# An antibody Fv against a Hyphomicrobiales helix-turn-helix protein

The most distinctive residue of this site is an arginine on a short strand of the target, a helix-turn-helix protein from Hyphomicrobiales. In the starting complex it meets both antibody chains, with a tryptophan, a glutamine, a glutamate and a lysine gathered around it.

The target sequence is: MAGVNVVLGAQLKAARALAGWSQGDLAERSGVGRSTIRNFEAGQSTPQLANLQTLQRTLEAAGVEFTNGDAPGVRYLGPPRDTTA

The starting Fv is: VH: QVQLQESGPGLVKPSETLSLTCTVSGYSMKRIGFWGWIRQPPGKGLEWIGSITTGGSTEYNPSLKTRVTISVDTSKNQFSLKLSSVTAADTAVYYCARIGVQFSLEFRQLFEWFFIWGQGTMVTVSS VL: QSALTQPPSASGSPGQSVTISCTGTSSDVSVYKYVSWYQQHPGKAPKLMIYEVTKRPSGVPDRFSGSKSGNTASLTVSGLQAEDEADYYCSSTLSGGVTVFGGGTKLTVL

Folding the sequences together gives this model.
Amino acid sequence: MAGVNVVLGAQLKAARALAGWSQGDLAERSGVGRSTIRNFEAGQSTPQLANLQTLQRTLEAAGVEFTNGDAPGVRYLGPPRDTTA
Amino acid sequence: QVQLQESGPGLVKPSETLSLTCTVSGYSMKRIGFWGWIRQPPGKGLEWIGSITTGGSTEYNPSLKTRVTISVDTSKNQFSLKLSSVTAADTAVYYCARIGVQFSLEFRQLFEWFFIWGQGTMVTVSS
Amino acid sequence: QSALTQPPSASGSPGQSVTISCTGTSSDVSVYKYVSWYQQHPGKAPKLMIYEVTKRPSGVPDRFSGSKSGNTASLTVSGLQAEDEADYYCSSTLSGGVTVFGGGTKLTVL
């Protein structure tokens, strides 16, 4: 999805585990419904774009980065990449 | 800026326990983090000792596993290494490090890299 | 004996390119997924140069690049400078979360 790197429920589940959060913790911190999170992680539905963006932003604030290079993944505490200043 | 500093005795007698502490500044260890110990015997290569998460979950080098304990003390912003029953082969520079991780869905596994290192402390095992 | 094998030495003249290889010797294919590279000057702590095969941390010159093909990761140093003379180590993670280092390569600038 454009502008969102979290495209699989498995990514969200891995990111929550790295942050040390339950589904309930993520729901409380993000404001996204617990059933929305559960259904996405179970592969039953894809949340609306605004909810995906909110979930991603919430986990990014905890230090998680969603990756989608040659395969979807999750990074925690990658060093800053060299960028043009 | 996150900085790591090793501390502990530079000389340890054979059969005793080597004990080192890494003090972390610029980052609260109450936050989730991944931390490691690496050593380097004089004139030799790098050897991973083990890793620990803030929550206390550990992984150890299989060749050292029976003698190694890594622990974390978030109240002191420190993590530590204990290596029991040391011999001259344990003489090395010991480094602590902060670890970055990538979780691969393909391999269902974390991959680690050491992006901040302490300056290292030499430990000599001698009678 | 390491799951990652490096040549013990490499050399080049200033301005040239040098490539250091890191070849997996294990049937554990996870060791080839993500490789990192470290530079170590004498008496100094190692410094991360490359992570996740190709990614360069902030502050590392772009003349350092990483790649892989099959079971071999490579660190390429282009525009070789005297300060690049150091030991270089590759590293990866085996199944079970066991991190390994290659034996190291001494890079000499001629």
């Amino acid at each position: 999805m454009a502008g969102v790197n979290v495209v699989l429920g498995a990514q969200l589940k891995a990111a929550r585990a790295l942050a040390g959060w339950s589904q309930g913790d993520l729901a409380e911190r993000s404001g996204v419904g617990r059933s929305t999170i559960r259904n996405f992680e179970a592969g039953q539905s894809t949340p609306q774009l605004a909810n995906l963006q909110t979930l991603q932003r919430t986990l990014e604030a905890a230090g998680v980065e969603f990756t989608n290079g040659d395969a979807p993944g999750v990074r925690y505490l990658g060093p800053p990449r060299d960028t043009t200043a | 800026q996150v900085q790591l500093q090793e501390s502990g005795p530079g000389l340890v007698k054979p059969s005793e326990t080597l004990s080192l502490t890494c003090t972390v500044s610029g980052y609260s260890m109450k936050r989730i983090g991944f931390w490691g110990w690496i050593r380097q015997p004089p004139g030799k290569g790098l050897e991973w000792i083990g890793s620990i998460t803030t929550g206390g979950s550990t992984e150890y080098n299989p060749s050292l596993k029976t003698r190694v304990t890594i622990s974390v003390d978030t109240s002191k912003n420190q993590f530590s290494l204990k290596l029991s029953s040391v011999t001259a082969a344990d003489t090395a520079v010991y480094y602590c490090a902060r670890i970055g991780v990538q979780f691969s869905l393909e391999f269902r596994q974390l991959f680690e890299w050491f992006f901040i290192w302490g300056q290292g402390t030499m430990v000599t095992v001698s009678s | 004996q390491s799951a990652l094998t490096q040549p013990p030495s490499a050399s080049g003249s200033p301005g040239q390119s040098v490539t250091i290889s890191c070849t997996g010797t294990s049937s554990d294919v996870s060791v080839y997924k993500y490789v990192s590279w470290y530079q170590q000057h004498p008496g100094k702590a190692p410094k991360l140069m490359i992570y996740e095969v190709t990614k360069r941390p902030s502050g590392v010159p772009d003349r350092f690049s990483g790649s892989k093909s099959g079971n071999t990761a490579s660190l390429t140093v282009s525009g070789l400078q005297a300060e690049d003379e150091a030991d270089y180590y590759c590293s990866s993670t085996l199944s079970g979360g066991v991190t390994v280092f290659g034996g190291g390569t001494k890079l000499t600038v001629l």

Numbering is sequential along each chain, rather than by an antibody scheme. Every structure and effect on binding here is computed by a predictive model, and none is measured.

The arginine is target R75. Heavy-chain V101 and F103, in CDR-H3, make backbone hydrogen bonds on either side of it, to target Y76 and V74. Nearby, a target helix presents a nonpolar face of A10, A14, L18 and A19, while a proline-containing tail runs on from target L77.

## The strand and the tail

Round 1 makes the swap heavy-chain F103P in the starting design, our first reference. The phenylalanine rests on target A14 and pairs its backbone with target V74. Predicted affinity is far lower, and the model cannot place the variant reliably. Proline has no amide hydrogen and restricts the backbone, so it probably disrupts the strand pairing.

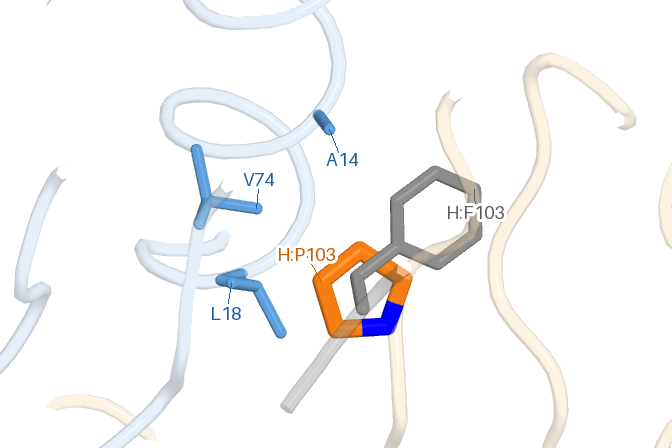
Heavy-chain F103P, with the old side chain in gray, the new one in orange, and target A14, L18 and V74 in blue. Only one of the repeated predictions is pictured each time, with dashes for its possible hydrogen bonds; some don't hold up in repeat predictions, and the text doesn't count them.

Round 2 combines light-chain R56K and S58T in CDR-L2. The arginine has no consistent partner, while the serine touches target P80 and shares a backbone hydrogen bond with it. The pair is predicted to be neutral and is not kept. The lysine makes a backbone bond with target D82, and the threonine bonds to the backbones of target P80 and R81. The tail may be too flexible to reward these extra bonds.

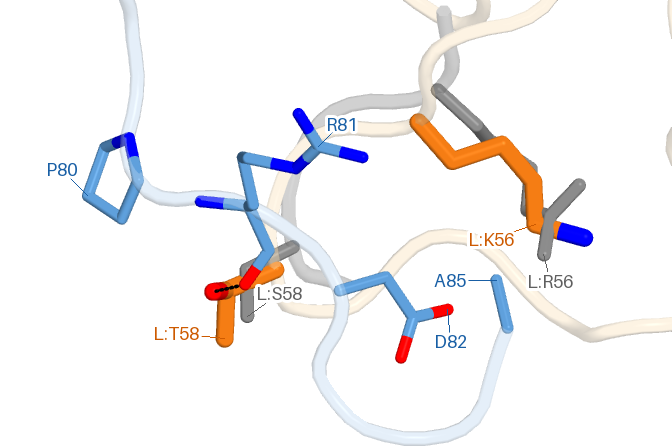
Light-chain R56K and S58T beside target P80, R81, D82 and A85.

Round 3 brings heavy-chain R31N and I32R into CDR-H1. The old arginine makes no lasting contact; the isoleucine lies against target A19 and Y76, with its backbone bonded to the latter. The variant scores above the reference and replaces it.

The asparagine meets target P79 and hydrogen-bonds to target D82. The new arginine keeps the isoleucine's contacts and adds a bond to the backbone of target L18, plausibly capping the helix end, where free carbonyls welcome a positive donor. The pose also shifts: heavy-chain R98 bonds to the backbone of target L77, while heavy-chain F115 and light-chain Y51 leave target P79. Neither swap can be credited alone.

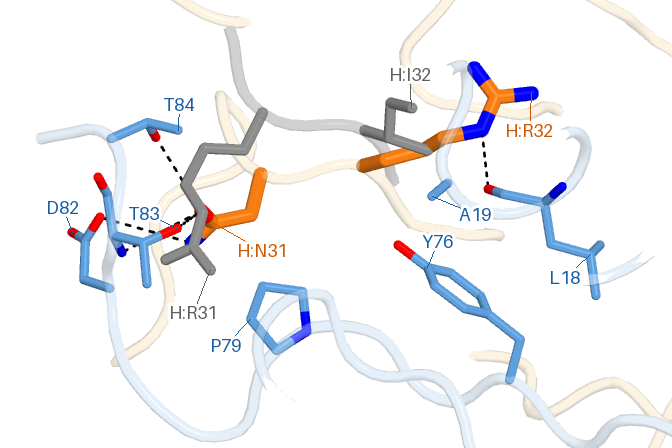
Heavy-chain R31N and I32R among target L18, A19, Y76, P79 and D82.

## Around target R75 and Y76

Round 4 pairs heavy-chain Q102L with light-chain K55Y. The glutamine hydrogen-bonds to target T67, and the lysine sits against target R75 despite their like charges. Predicted affinity is essentially unchanged, so the reference stands. The leucine contacts target V74 and R75, and the tyrosine only grazes R75. Nonpolar contact and reduced repulsion may simply offset the lost bond and the lysine's packing.

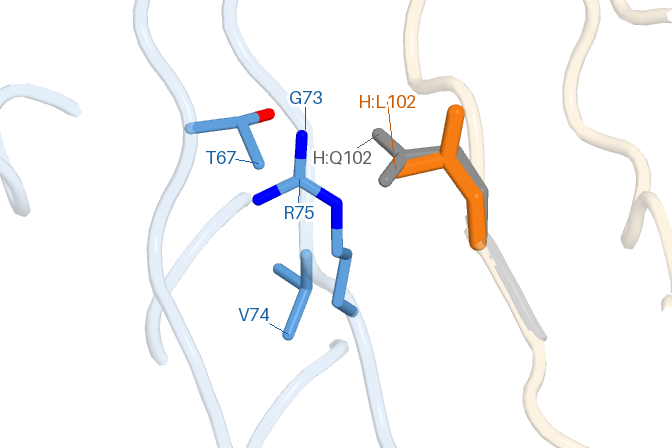
Heavy-chain Q102L with target T67, G73, V74 and R75.

Round 5 tries heavy-chain G33R and V101M. The glycine just brushes target Y76, whereas the valine touches target L18 and Y76 and pairs with the Y76 backbone. Together the swaps are predicted to diminish binding sharply, and they are dropped. No dependable complex emerges. Both side chains grow, so crowding near target Y76 is a reasonable guess, though either could be responsible.

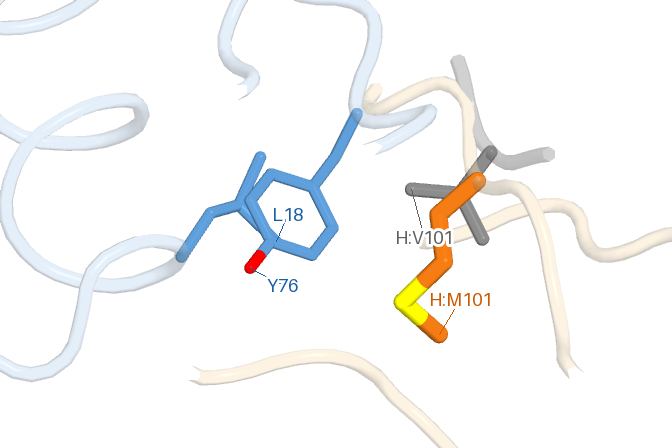
Heavy-chain V101M next to target L18 and Y76.

Round 6 makes the framework swap light-chain Y51I, at a tyrosine that now leans on target R75. The variant scores level with the reference and is set aside. Isoleucine touches the same arginine, which suggests that this contact does not need an aromatic ring.

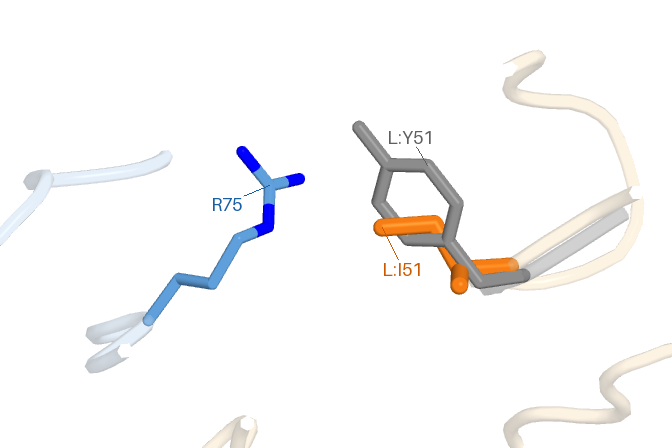
Light-chain Y51I beside target R75.

Round 7 tests heavy-chain G33S, again at the glycine that skims target Y76. Predicted affinity is higher, and this becomes the reference. The serine has no persistent target contact, so direct interactions do not explain the gain. Elsewhere, heavy-chain Y27 gains a hydrogen bond to the backbone of target P79, and heavy-chain R32 loses its packing against target Y76. The serine may act by adjusting the shape of CDR-H1.

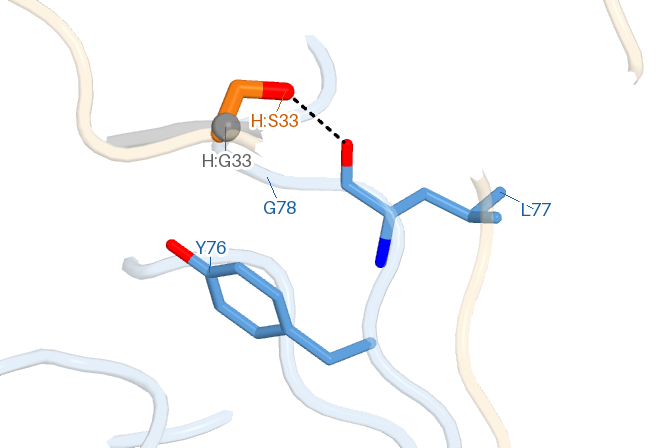
Heavy-chain G33S near target Y76, L77 and G78.

## The helix face and target L77

Round 8 makes heavy-chain F103I, replacing the ring that sits on target A14. The swap is predicted to be neutral, and phenylalanine stays. Isoleucine reaches both target A14 and L18 and preserves the backbone bond with target V74. A branched hydrophobic residue can apparently do this job when the strand pairing survives.

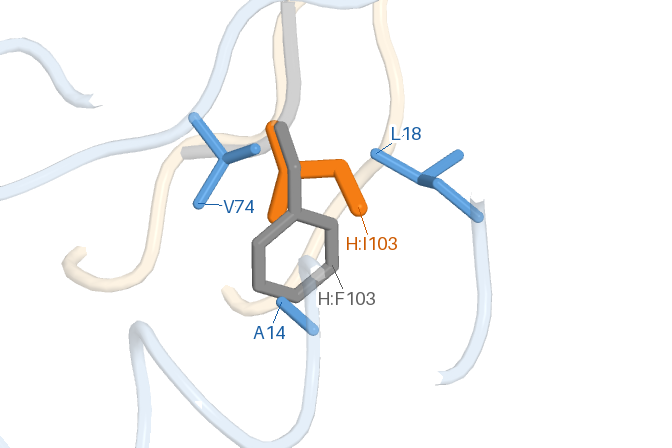
Heavy-chain F103I with target A14, L18 and V74.

Round 9 combines heavy-chain S33N and F103S. The old serine has no regular partner, and the phenylalanine engages target A14 and V74. The variant scores far below the reference and is discarded. Its placement is uncertain, so contacts offer no explanation. A small polar residue may leave the helix face uncovered, or asparagine may be too large for heavy-chain position 33.

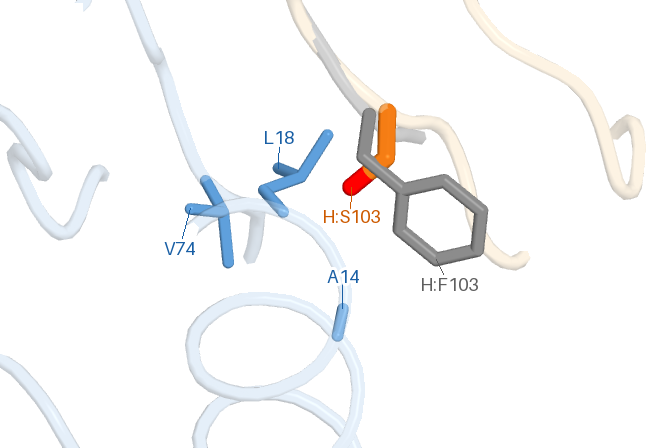
Heavy-chain F103S, laid onto the earlier design's pose, with target A14, L18 and V74.

Round 10 turns to heavy-chain F115I, near the base of CDR-H3, where the ring presses against target L77. This swap is predicted to be deleterious and is not carried forward. Isoleucine hardly reaches the leucine, so the likely cost is lost hydrophobic contact. The same exchange that is tolerated at heavy-chain position 103 seems to leave too short a side chain here.

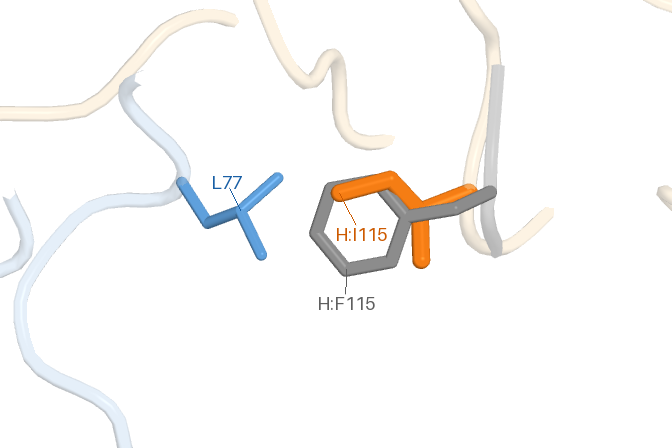
Heavy-chain F115I beside target L77.

Round 11 joins heavy-chain Y27K and F103M. The tyrosine bonds to the backbone of target P79, while the phenylalanine still contacts target A14 and V74. Predicted affinity is much lower, and the reference holds. The model finds no convincing arrangement for the complex. Since isoleucine can replace this phenylalanine, one might suspect the lysine, but flexible methionine is not tested alone and could also be at fault.

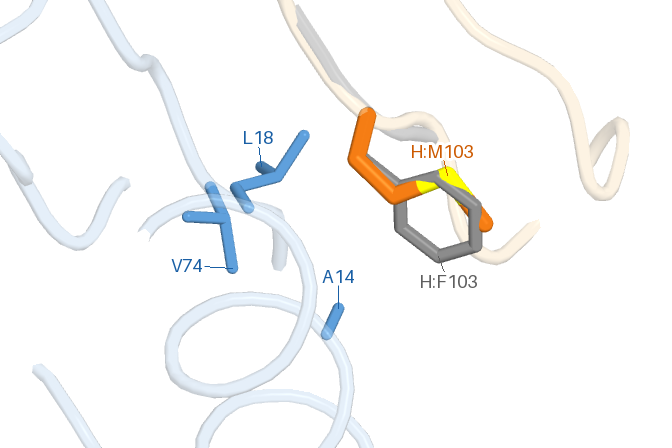
Heavy-chain F103M near target A14, L18 and V74.

Round 12 introduces heavy-chain G100N at a glycine in glancing contact with target Y76 and L77. It scores below the reference, so glycine is retained. The asparagine settles against target L77, and heavy-chain L105 gains a backbone bond with target P72. However, heavy-chain W113 loses target L77, heavy-chain F34 loses target L18, and heavy-chain Y27 loses its bond to target P79. Making room for a side chain here probably displaces the neighbours.

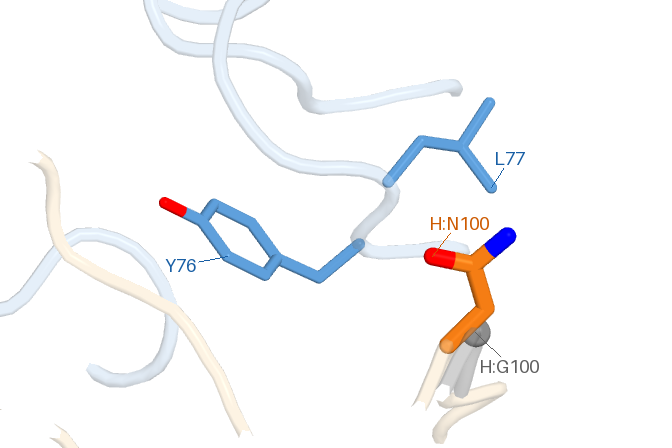
Heavy-chain G100N with target Y76 and L77.

## The surface beside target T67 and the helix end

Round 13 couples heavy-chain Y27A with Q102D. The tyrosine holds the backbone of target P79; the glutamine bonds to target T67 and lies along target R75. The pair is predicted to be strongly deleterious and is left behind. There is no trustworthy pose to inspect. Removing the tyrosine and bringing a carboxylate against the strand could each be costly.

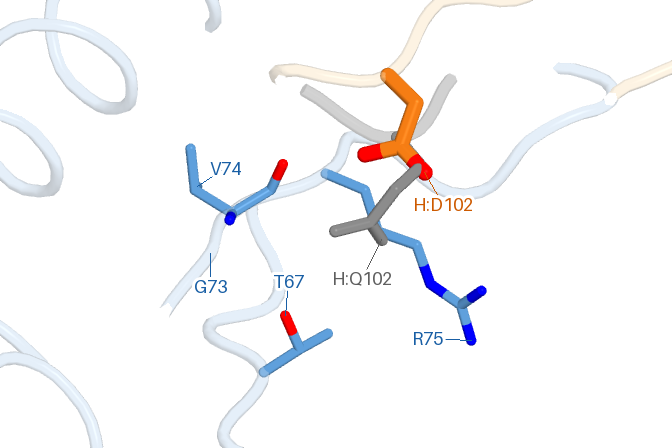
Heavy-chain Q102D beside target T67, G73, V74 and R75.

Round 14 makes heavy-chain N31T and R32Y. The asparagine touches target P79, and the arginine covers target A19 and G20 while bonding to the backbone of target L18. The variant scores far below the reference, which stays in place.

Threonine keeps the contact with target P79. Tyrosine retains the backbone bond to target Y76 and rests on target L18, but gives up the hydrogen bond there and the contacts with target A19 and G20. That fits the idea that arginine suits the helix end, although the threonine may share the blame.

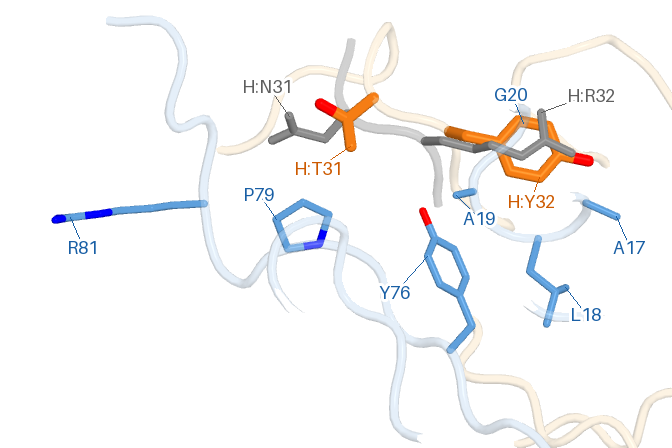
Heavy-chain N31T and R32Y among target L18, A19, G20, Y76 and P79.

Round 15 combines heavy-chain Q102F and R108K. The glutamine contacts target T67 and R75, and the arginine has no stable partner on the target. These swaps are predicted to boost binding, and both enter the reference.

The new ring spreads across target T67, A71, G73, V74 and R75. Around it, heavy-chain L105 gains a backbone bond with target P72, light-chain Y34 meets target A71, and heavy-chain V101 takes over from heavy-chain F34 at target L18. The small target residues A71 and G73 probably leave a shallow surface that a flat ring covers better than glutamine or leucine. The lysine makes no steady contact, but its contribution cannot be separated.

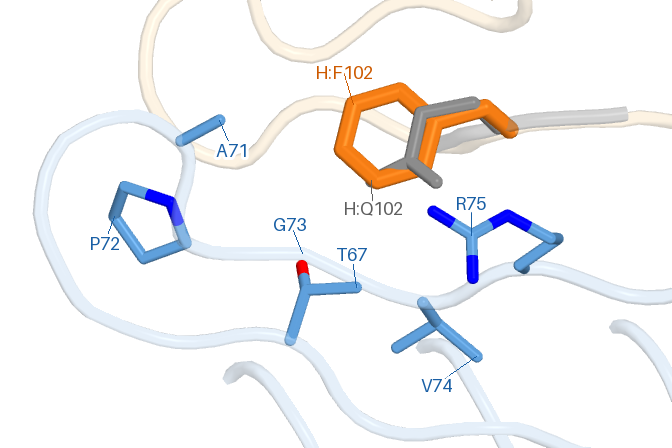
Heavy-chain Q102F with target T67, A71, P72, G73, V74 and R75.

Round 16 tests heavy-chain F102D, replacing the ring that spans the surface between target T67 and R75. Predicted affinity is far lower, and phenylalanine is kept. The aspartate forms a salt bridge with target R75 but loses the ring's other partners. The backbone bond from heavy-chain L105 to target P72 also goes, as does the contact of light-chain Y34 with target A71. A charge pair apparently cannot repay the lost packing and the cost of stripping water from a carboxylate.

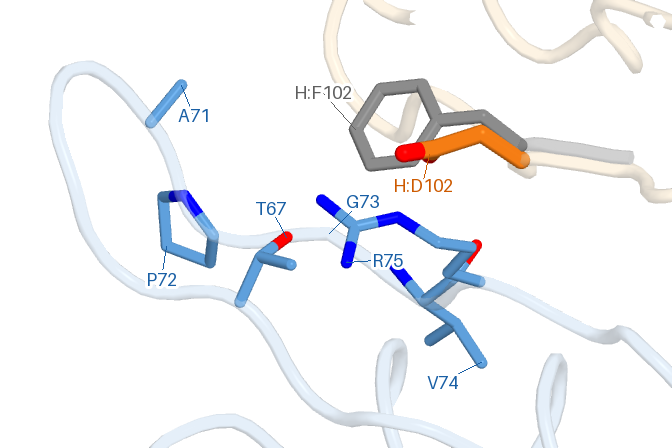
Heavy-chain F102D with target T67, A71, P72, G73, V74 and R75.

## The interface as a whole

The best design is the one from round 15, with predicted affinity far higher than at the start. It carries heavy-chain R31N, I32R, G33S, Q102F and R108K with an unchanged light chain, and its interface is modelled with confidence.

Its sequence is: VH: QVQLQESGPGLVKPSETLSLTCTVSGYSMKNRSFWGWIRQPPGKGLEWIGSITTGGSTEYNPSLKTRVTISVDTSKNQFSLKLSSVTAADTAVYYCARIGVFFSLEFKQLFEWFFIWGQGTMVTVSS VL: QSALTQPPSASGSPGQSVTISCTGTSSDVSVYKYVSWYQQHPGKAPKLMIYEVTKRPSGVPDRFSGSKSGNTASLTVSGLQAEDEADYYCSSTLSGGVTVFGGGTKLTVL

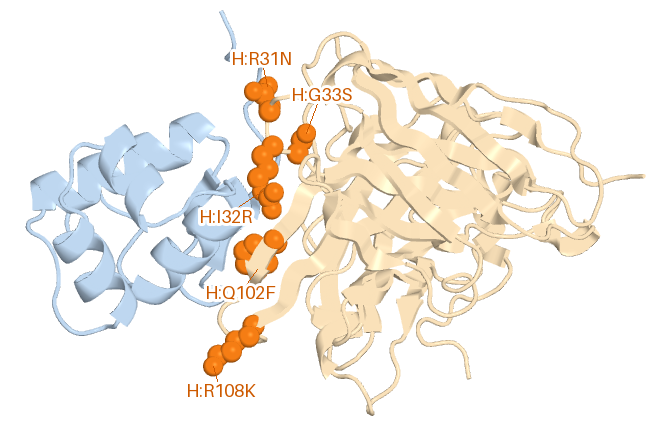
The whole final complex, with the target in pale blue, the binder in pale orange, and side chains that differ from the start as orange spheres.

The predictions favor a CDR-H3 that pairs its backbone with target P72, V74 and Y76 through heavy-chain L105, F103 and V101, while presenting hydrophobic side chains to the helix. Heavy-chain position 102 does best with an aromatic ring, position 103 accepts phenylalanine or isoleucine, and position 115 prefers phenylalanine to isoleucine against target L77.

In CDR-H1, they favor heavy-chain R32 at the helix end together with N31 by the tail, a small serine at position 33, and Y27 within reach of the target P79 backbone. Of these, only the serine is tested alone. Light-chain E52 supplies a salt bridge to target R75, and the light-chain swaps tried make little predicted difference.

The clearest things to avoid are proline at heavy-chain position 103, aspartate at 102 despite the nearby arginine, and asparagine in place of the glycine at 100. Paired swaps also caution, less directly, against larger residues at heavy-chain position 33, methionine at 101, serine or methionine at 103, and the loss of Y27 or R32. In these models, the target rewards intact backbone pairing and well-fitted nonpolar contact more than an added salt bridge.